# Fitting a nanobody to a Vibrio DUF2543 protein

The target is a DUF2543 family protein from Vibrio, or possibly one domain of it. The site is a helical surface where acidic side chains sit among hydrophobic ones.

Target sequence: MNESRTPQQNELMDKYYRPVNGSQQRSYDARTDLESHIMKVISKLEYSIDLFDDAIFSATEELESIDMDGQRKEDLLEVIHSLECDKSDFENQKICIERGMEEMCDRFEIETD

Starting nanobody: QVQLVESGGGLVQAGGSLRLSCGASGTTLSNAYVGWYRQASGKQRELVASIYQPSHTRYADSVKGRFTISRDNAKNTVYLQMNSLKPEDTAVYYCKALHFVGGSLLEYWGQGTQVTVSS

Backbone model:
């Protein structure tokens, strides 16, 4: 790549790029806006996963506070299992979205840092 | 097959520090609920601290600010850092891990480590 251009080269670049200036930037801006939106969705999924971890932790603390086996313990175990299944679904959604974003950025040469 | 092994107990003077370790073999602690329990002579076993995921911890009121539970998943180990020890902290300390598998609970206990705090 030539790092130095003559004034005549700059004039030709300006002349022939003027009609297409903005098209490349508008396409880049739109992809960047999409990436930003996807990152927001990922953040919401991460927050939801943390809420499931909070609930699982609290339910486990209650489970451990019960001295005797019985229906209450069995009910708590079923709730914890349901919470773990739902958390796993959110984790899988996050993975799928992250993979899709990586593929999009690779295809369009968008920086993902 | 699954084995939890506590270590790091011993005799220490009041105001001193100890770090207990709970290492696991035959299973992983990375997604387990792990609790440290203690039982003083003639008393009921009590929960001292618990950890689930790195950000979820809870402490008994009697140890808040003095004890810290932590996890090192690379070493498959959970720690209890005990600072500002008091004679009333004297007990056998046990590590317990809970695994939830398909709606069932798998529970594992260590054999315990003695902590003695002299005045």
């Amino acid at each position: 790549m030539n790092e130095s251009r003559t004034p005549q080269q700059n004039e030709l670049m300006d002349k022939y790029y003027r009609p297409v200036n903005g098209s490349q930037q508008r396409s880049y801006d739109a992809r960047t806006d999409l990436e930003s939106h996807i990152m927001k969705v990922i953040s919401k999924l991460e927050y939801s996963i943390d809420l499931f971890d909070d609930a699982i932790f609290s339910a486990t603390e209650e489970l451990e506070s019960i001295d005797m086996d019985g229906q209450r313990k069995e009910d708590l175990l079923e709730v914890i299992h349901s919470l773990e299944c739902d958390k796993s679904d959110f984790e899988n959604q996050k993975i799928c979205i992250e993979r899709g974003m990586e593929e999009m950025c690779d295809r369009f040469e968008i920086e993902t840092d | 097959q699954v084995q939890l092994v506590e270590s790091g107990g011993g005799l220490v003077q009041a105001g001193g520090s100890l770090r207990l370790s709970c290492g696991a073999s035959g299973t992983t602690l990375s997604n387990a609920y792990v609790g440290w329990y203690r039982q003083a002579s003639g008393k009921q076993r009590e929960l001292v601290a618990s950890i689930y995921q790195p950000s979820h911890t809870r402490y008994a009121d009697s140890v808040k600010g003095r004890f810290t539970i932590s996890r090192d998943n690379a070493k498959n180990t959970v720690y209890l850092q005990m600072n500002s020890l008091k004679p009333e902290d004297t007990a056998v300390y046990y590590c317990k891990a809970l695994h939830f598998v398909g709606g069932s609970l798998l529970e594992y206990w260590g054999q315990g480590t003695q902590v003695t705090v002299s005045s």

Every structure and binding outcome here comes from computation, not measurement. Residues are numbered sequentially along each chain, without an antibody numbering scheme. Each mutant is built on and compared with the best design so far, called the template.

## 1. S50Y + Y52I

Q: In the binder's CDR2, S50 hydrogen-bonds to target E61, and Y52 rests against target D53, I56 and F57. What does S50Y + Y52I do to binding?

A: It greatly weakens predicted binding, and no reliable pose emerges. Crowding at position 50 or the missing ring at 52 could be responsible.

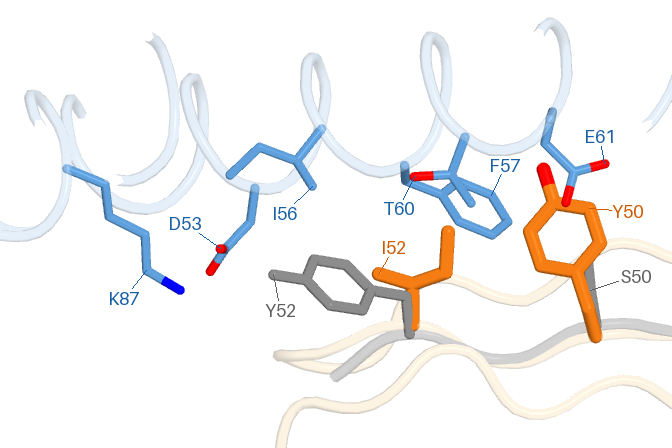
S50Y + Y52I on the template's pose near target F57 and E61, with old side chains gray, new ones orange and target residues blue. In every panel, a dashed line is a polar contact in that particular model; only those that persist from model to model count as bonds in the text.

## 2. H56Y + F100L

Q: CDR2's H56 hydrogen-bonds to target D54, while CDR3's F100 sits among target T60, L63, L77, I80 and E84. Is it true that H56Y + F100L would leave binding unaffected?

A: No, predicted binding drops sharply. The binder cannot be placed with confidence, perhaps because a polar and an aromatic contact are disturbed together.

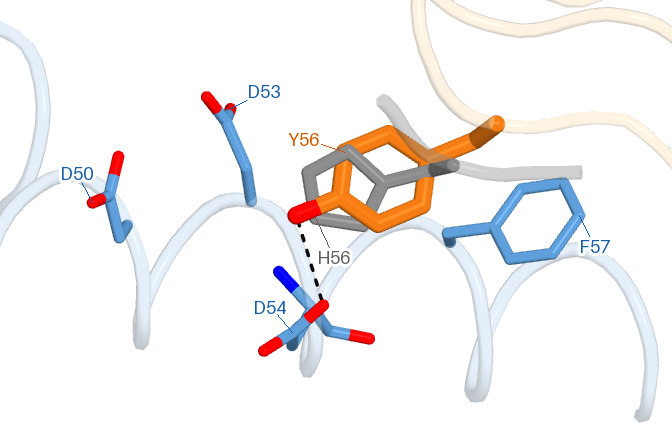
H56Y beside target D53, D54 and F57.

## 3. Y33W + H56N + L105P

Q: CDR1's Y33 meets target F57, T60 and E61, H56 meets target D53, D54 and F57, and CDR3's L105 touches target L77. Up, down or flat: where does Y33W + H56N + L105P send binding?

A: Up, in the prediction, and this becomes the template. W33 keeps a hydrogen bond to target E61 and reaches target E64, N56 still bonds to target D54, and P105 touches target L77. The larger ring may cover the helix better, though its contribution is not isolated.

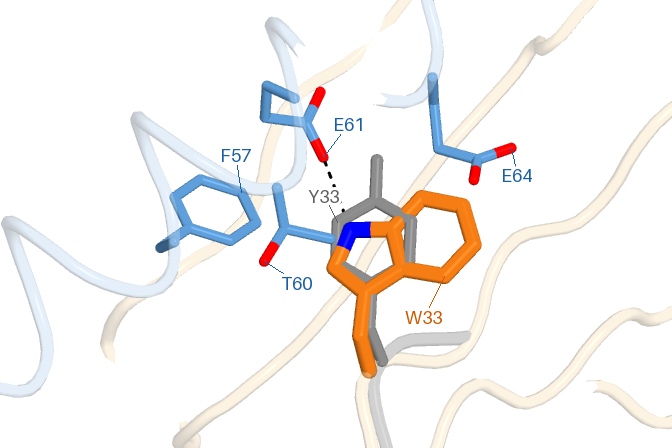
Y33W against target F57, T60, E61 and E64.

## 4. Y52F + P105I

Q: Binder Y52 now hydrogen-bonds to target E84, and P105 contacts target L77. Would the binder bind better or worse after Y52F + P105I?

A: Much worse, according to the model. Both new residues keep the same packing partners, but F52 has no hydroxyl for the hydrogen bond, a plausible cause.

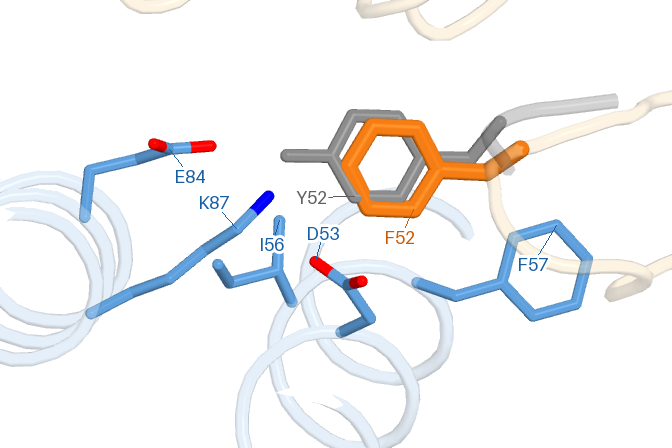
Y52F near target I56, F57 and E84.

## 5. T57I + L98V + G103T

Q: CDR3's L98 leans on target E64, while binder T57 and G103 graze target F57 and H81, respectively. Suppose T57I + L98V + G103T were introduced. What would happen?

A: Binding is predicted to weaken. T103 gains contact with target H81, but the shorter V98 hardly reaches target E64, which now has acidic binder E107 nearby. Those costs may outweigh the gain.

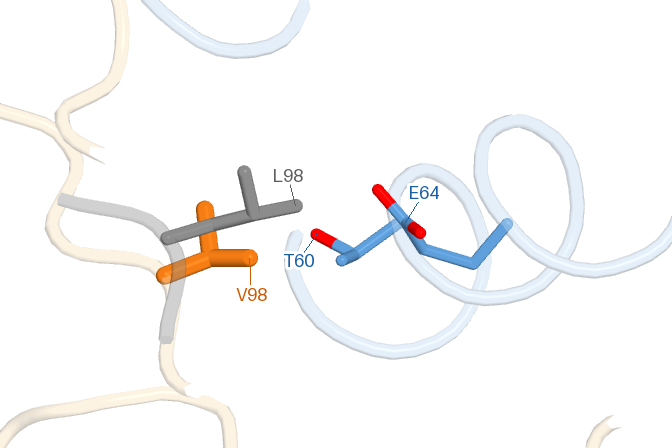
L98V beside target T60 and E64.

## 6. W33F + Q53Y + G103T

Q: Binder W33 hydrogen-bonds to target E61, CDR2's Q53 touches target D53, and G103 skims target H81. What follows for target engagement from W33F + Q53Y + G103T?

A: Much weaker predicted engagement, with no dependable pose. Phenylalanine cannot donate tryptophan's hydrogen bond, which may contribute.

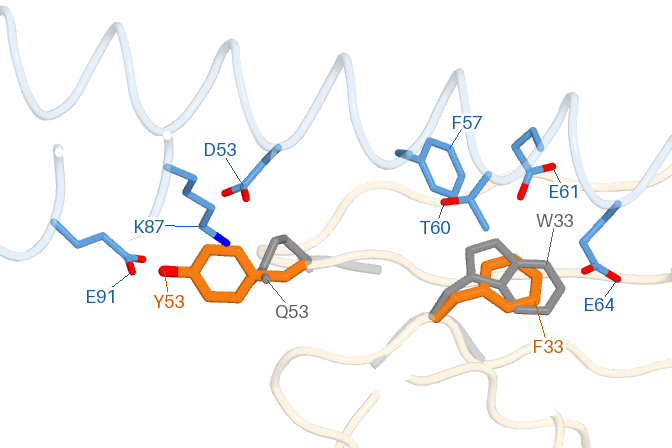
W33F + Q53Y on the template's pose near target D53, F57 and E61.

## 7. Y52R + N56V

Q: Binder Y52 and N56 both touch target F57, and they hydrogen-bond to target E84 and D54, respectively. What does Y52R + N56V do to binding?

A: It severely weakens modelled binding and leaves the placement uncertain. Arginine probably replaces the ring's packing poorly, and valine's side chain cannot hydrogen-bond.

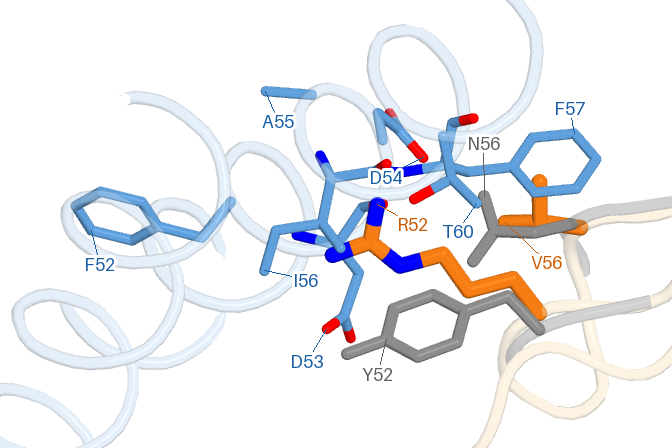
Y52R + N56V on the template's pose near target D54, I56 and F57.

## 8. N56D + R58Y

Q: Binder N56 bonds to target D54, and CDR2's R58 lies along target F57 and E61. Would N56D + R58Y leave binding unaffected?

A: No, computed binding falls steeply, without a convincing pose. Adding negative charge and removing positive charge likely suits this acidic stretch badly.

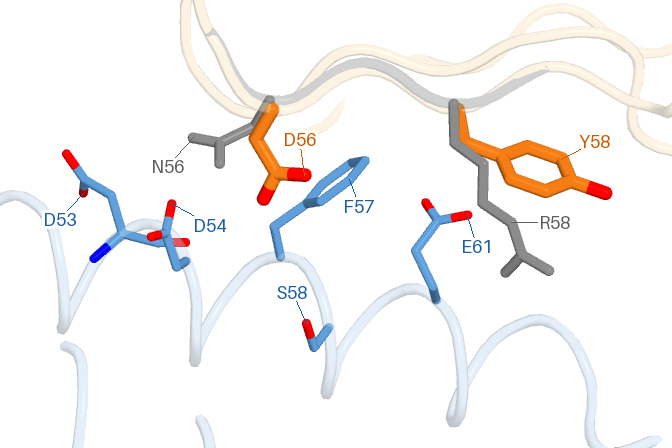
N56D + R58Y on the template's pose near target D54, F57 and E61.

## 9. T57I + P105L

Q: Binder T57 brushes target F57, and P105 rests on target L77. Does T57I + P105L send binding up or down, or leave it flat?

A: Flat, by the prediction. I57 stays peripheral and L105 only grazes target L63 and L77, so neither seems to add useful packing.

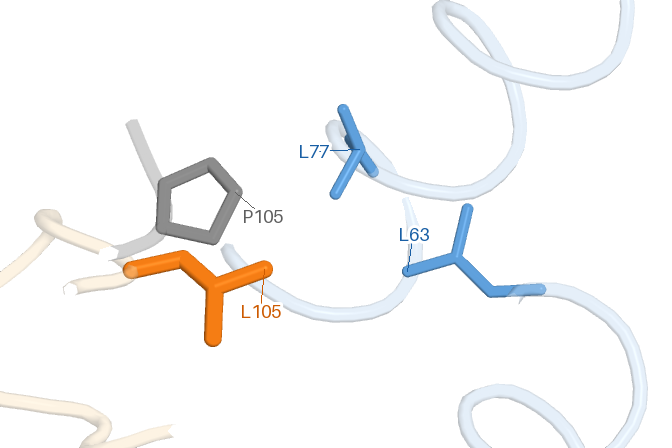
P105L near target L63 and L77.

## 10. Q53R + F100Y

Q: Binder Q53 touches target D53, and F100 contacts target T60, L63, I80 and E84. Would binding be better or worse after Q53R + F100Y?

A: Worse, the model suggests. Y100 hydrogen-bonds to target T60 but leaves target L63. R53 still meets target D53 but approaches the like charge of target K87. Either shift could matter.

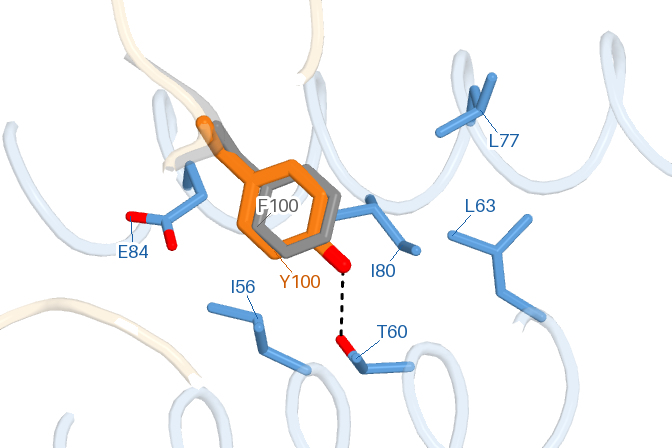
F100Y among target T60, L63, I80 and E84.

## 11. W33F + I51V + K96Y

Q: Binder W33 bonds to target E61, CDR2's I51 skims target F57, and CDR3's K96 forms a salt bridge with target E64. Suppose the binder carried W33F + I51V + K96Y. What would happen?

A: Binding is expected to weaken greatly. No pose is trustworthy, possibly because both target glutamates lose a partner.

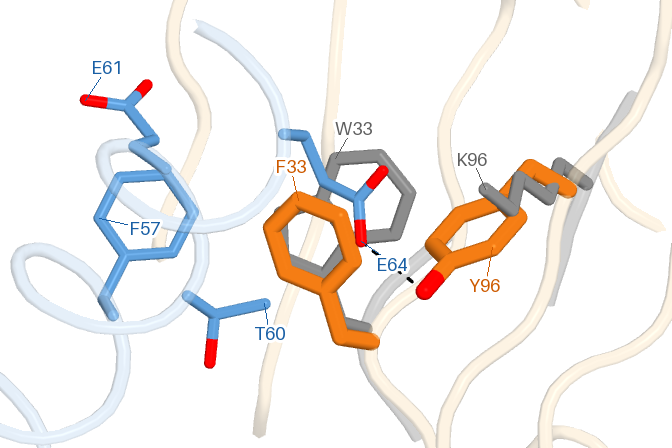
W33F + K96Y near target E61 and E64.

## 12. R58P + L98N

Q: Binder R58 contacts target F57 and E61, and L98 contacts target E64. What is the consequence of R58P + L98N for engagement?

A: Far weaker predicted engagement, with no settled pose. Proline may distort the CDR2 backbone, while asparagine gives up hydrophobic bulk.

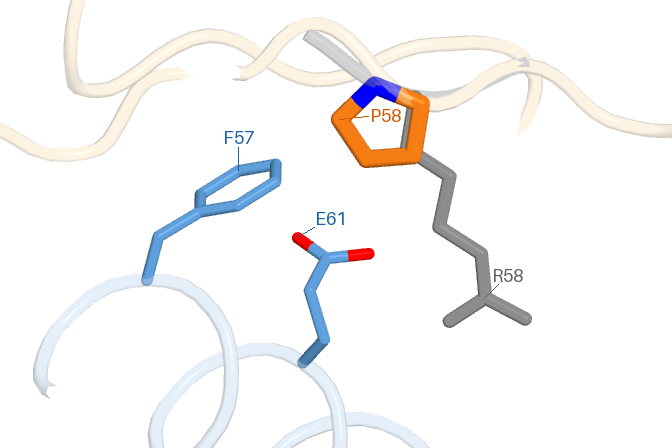
R58P on the template's pose near target F57 and E61.

## 13. S50N + Q53R + F100T

Q: Binder S50 bonds to target E61, Q53 meets target D53, and F100 nestles against target L63 and I80. What does S50N + Q53R + F100T do to binding?

A: It weakens predicted binding drastically, and the contacts are unresolved. Threonine may be too small at 100, or asparagine too large at 50.

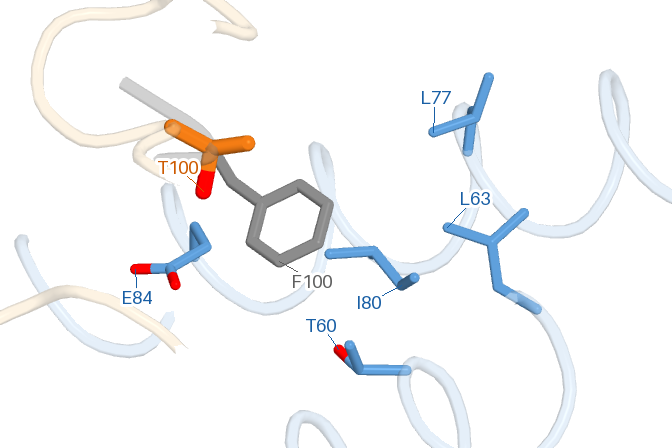
F100T on the template's pose near target T60, L63 and I80.

## 14. Q53K + S55R

Q: In CDR2, Q53 touches target D53, while S55 has no consistent partner. Is it true that Q53K + S55R would leave binding unaffected?

A: No, predicted binding rises, and this mutant becomes the template. R55 forms salt bridges with target D50 and D54, the likeliest source of the gain. K53 contacts target D53 and sits near target K87, so that like charge appears tolerable here.

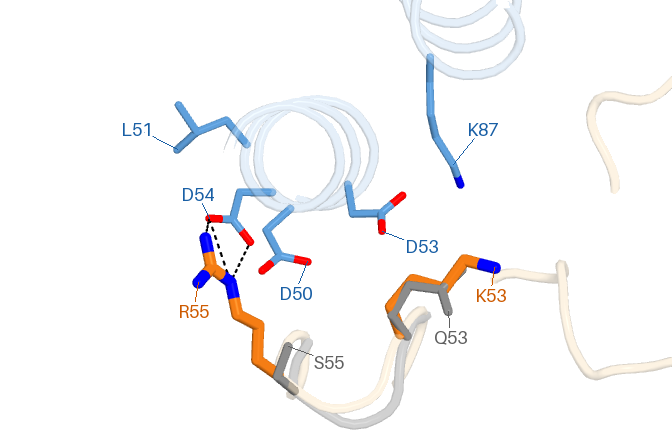
Q53K + S55R near target D50, D53, D54 and K87.

## 15. W33Y + F100Y

Q: Binder W33 bonds to target E61, and F100 now rests on target T60 and I80. Up, down or flat for W33Y + F100Y?

A: Flat in the model, so the template stays. Y33 preserves the bond to target E61, and Y100 bonds to target T60. Tyrosine seems able to do tryptophan's job at 33.

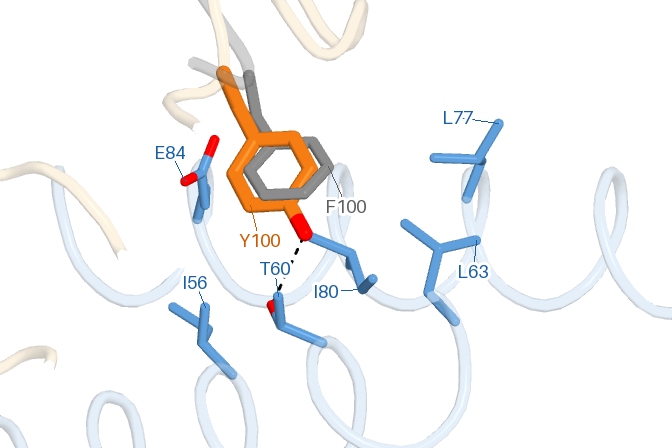
F100Y beside target T60, I80 and E84.

## 16. S50F + Y52K

Q: Binder S50 bonds to target E61, and Y52 lies against target D53, I56 and F57. Would the binder do better or worse after S50F + Y52K?

A: Far worse in the prediction, which offers no firm pose. Bulk at 50 and a lost ring at 52 are again plausible causes.

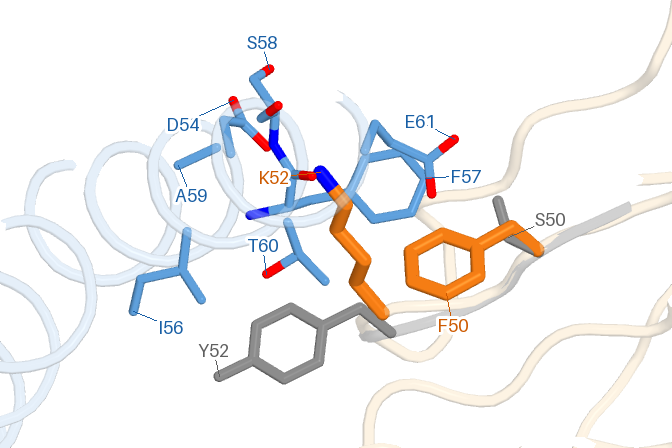
S50F + Y52K on the template's pose near target I56, F57 and E61.

## 17. N56Y + K96Y + F100T

Q: Binder N56 bonds to target D54, K96 pairs with target E64, and F100 touches target T60 and I80. Suppose N56Y + K96Y + F100T were introduced. What then?

A: Binding is predicted to weaken sharply, and the placement is unclear. The mutant gives up both a salt bridge and the ring at 100, but the effects cannot be separated.

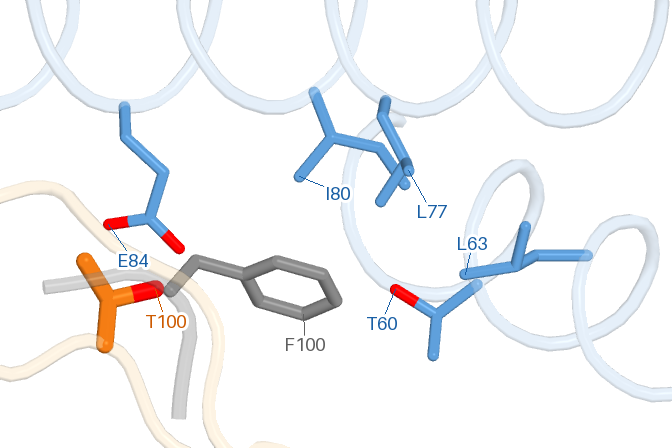
F100T on the template's pose near target T60 and I80.

## 18. F100Y + P105L

Q: Binder F100 contacts target T60 and I80, and P105 contacts target L77. What would F100Y + P105L mean for engagement?

A: Stronger predicted engagement, making this the template. Y100 hydrogen-bonds to target H81 and lies against target H81 and E84, while L105 meets target L77. Neither replacement brings a gain in its earlier combinations, so the benefit may depend on how they settle together.

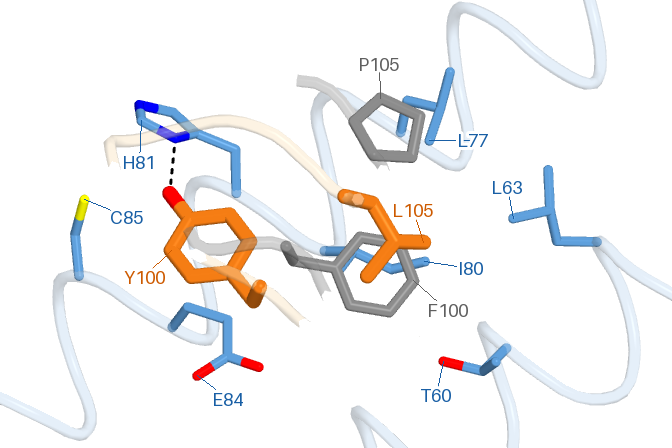
F100Y + P105L near target L77, H81 and E84.

## 19. S50T + Y52F + Y100S

Q: Binder S50, Y52 and Y100 now hydrogen-bond to target E61, K87 and H81, respectively. What does S50T + Y52F + Y100S do to binding?

A: It greatly weakens computed binding, leaving no reliable pose. Losing the hydroxyl at 52 and the ring at 100 probably contributes.

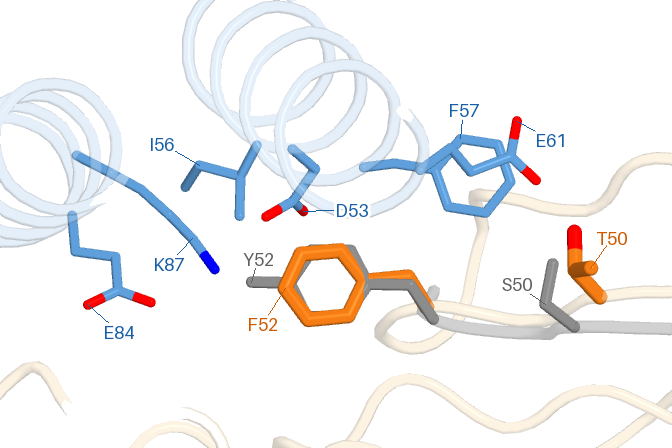
S50T + Y52F near target F57, E61 and K87.

## What this target wants

Mutant 18 is the best design, carrying Y33W + Q53K + S55R + H56N + F100Y, with position 105 back to leucine. Its predicted binding is far better than the starting nanobody's, although confidence in the interface is moderate.

Final sequence: QVQLVESGGGLVQAGGSLRLSCGASGTTLSNAWVGWYRQASGKQRELVASIYKPRNTRYADSVKGRFTISRDNAKNTVYLQMNSLKPEDTAVYYCKALHYVGGSLLEYWGQGTQVTVSS

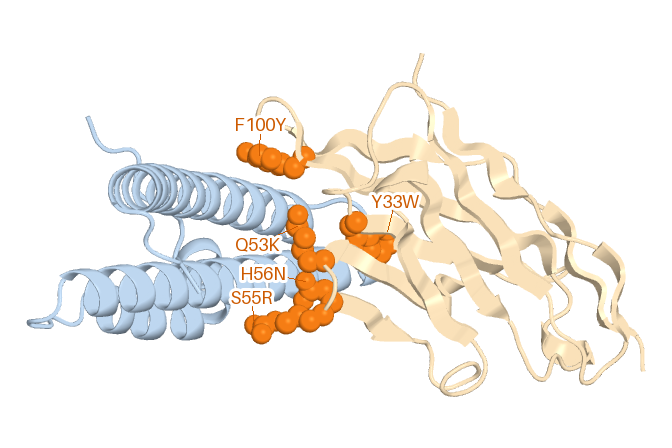
The final complex, with the target pale blue, the binder pale orange and side chains that differ from the start as orange spheres.

The predictions favor a binder that meets the target's acids with positive charges and hydrogen-bond donors. Binder R55 and N56 engage target D54, binder S50 and W33 engage target E61, and binder K96 and framework Y37 engage target E64. Binder R58 and L98 add packing alongside.

They also favor aromatic rings bearing a polar group: tryptophan or tyrosine at binder position 33 and tyrosine at 52, both against target F57. Position 100 accepts phenylalanine or tyrosine, with tyrosine faring best alongside binder L105.

The predictions argue against bulk at binder position 50, phenylalanine at 33 or 52, nonaromatic residues at 52 or 100, acidic or hydrophobic residues at 56, and replacing R58, K96 or L98. Every mutant combines replacements, so each of these preferences remains an inference.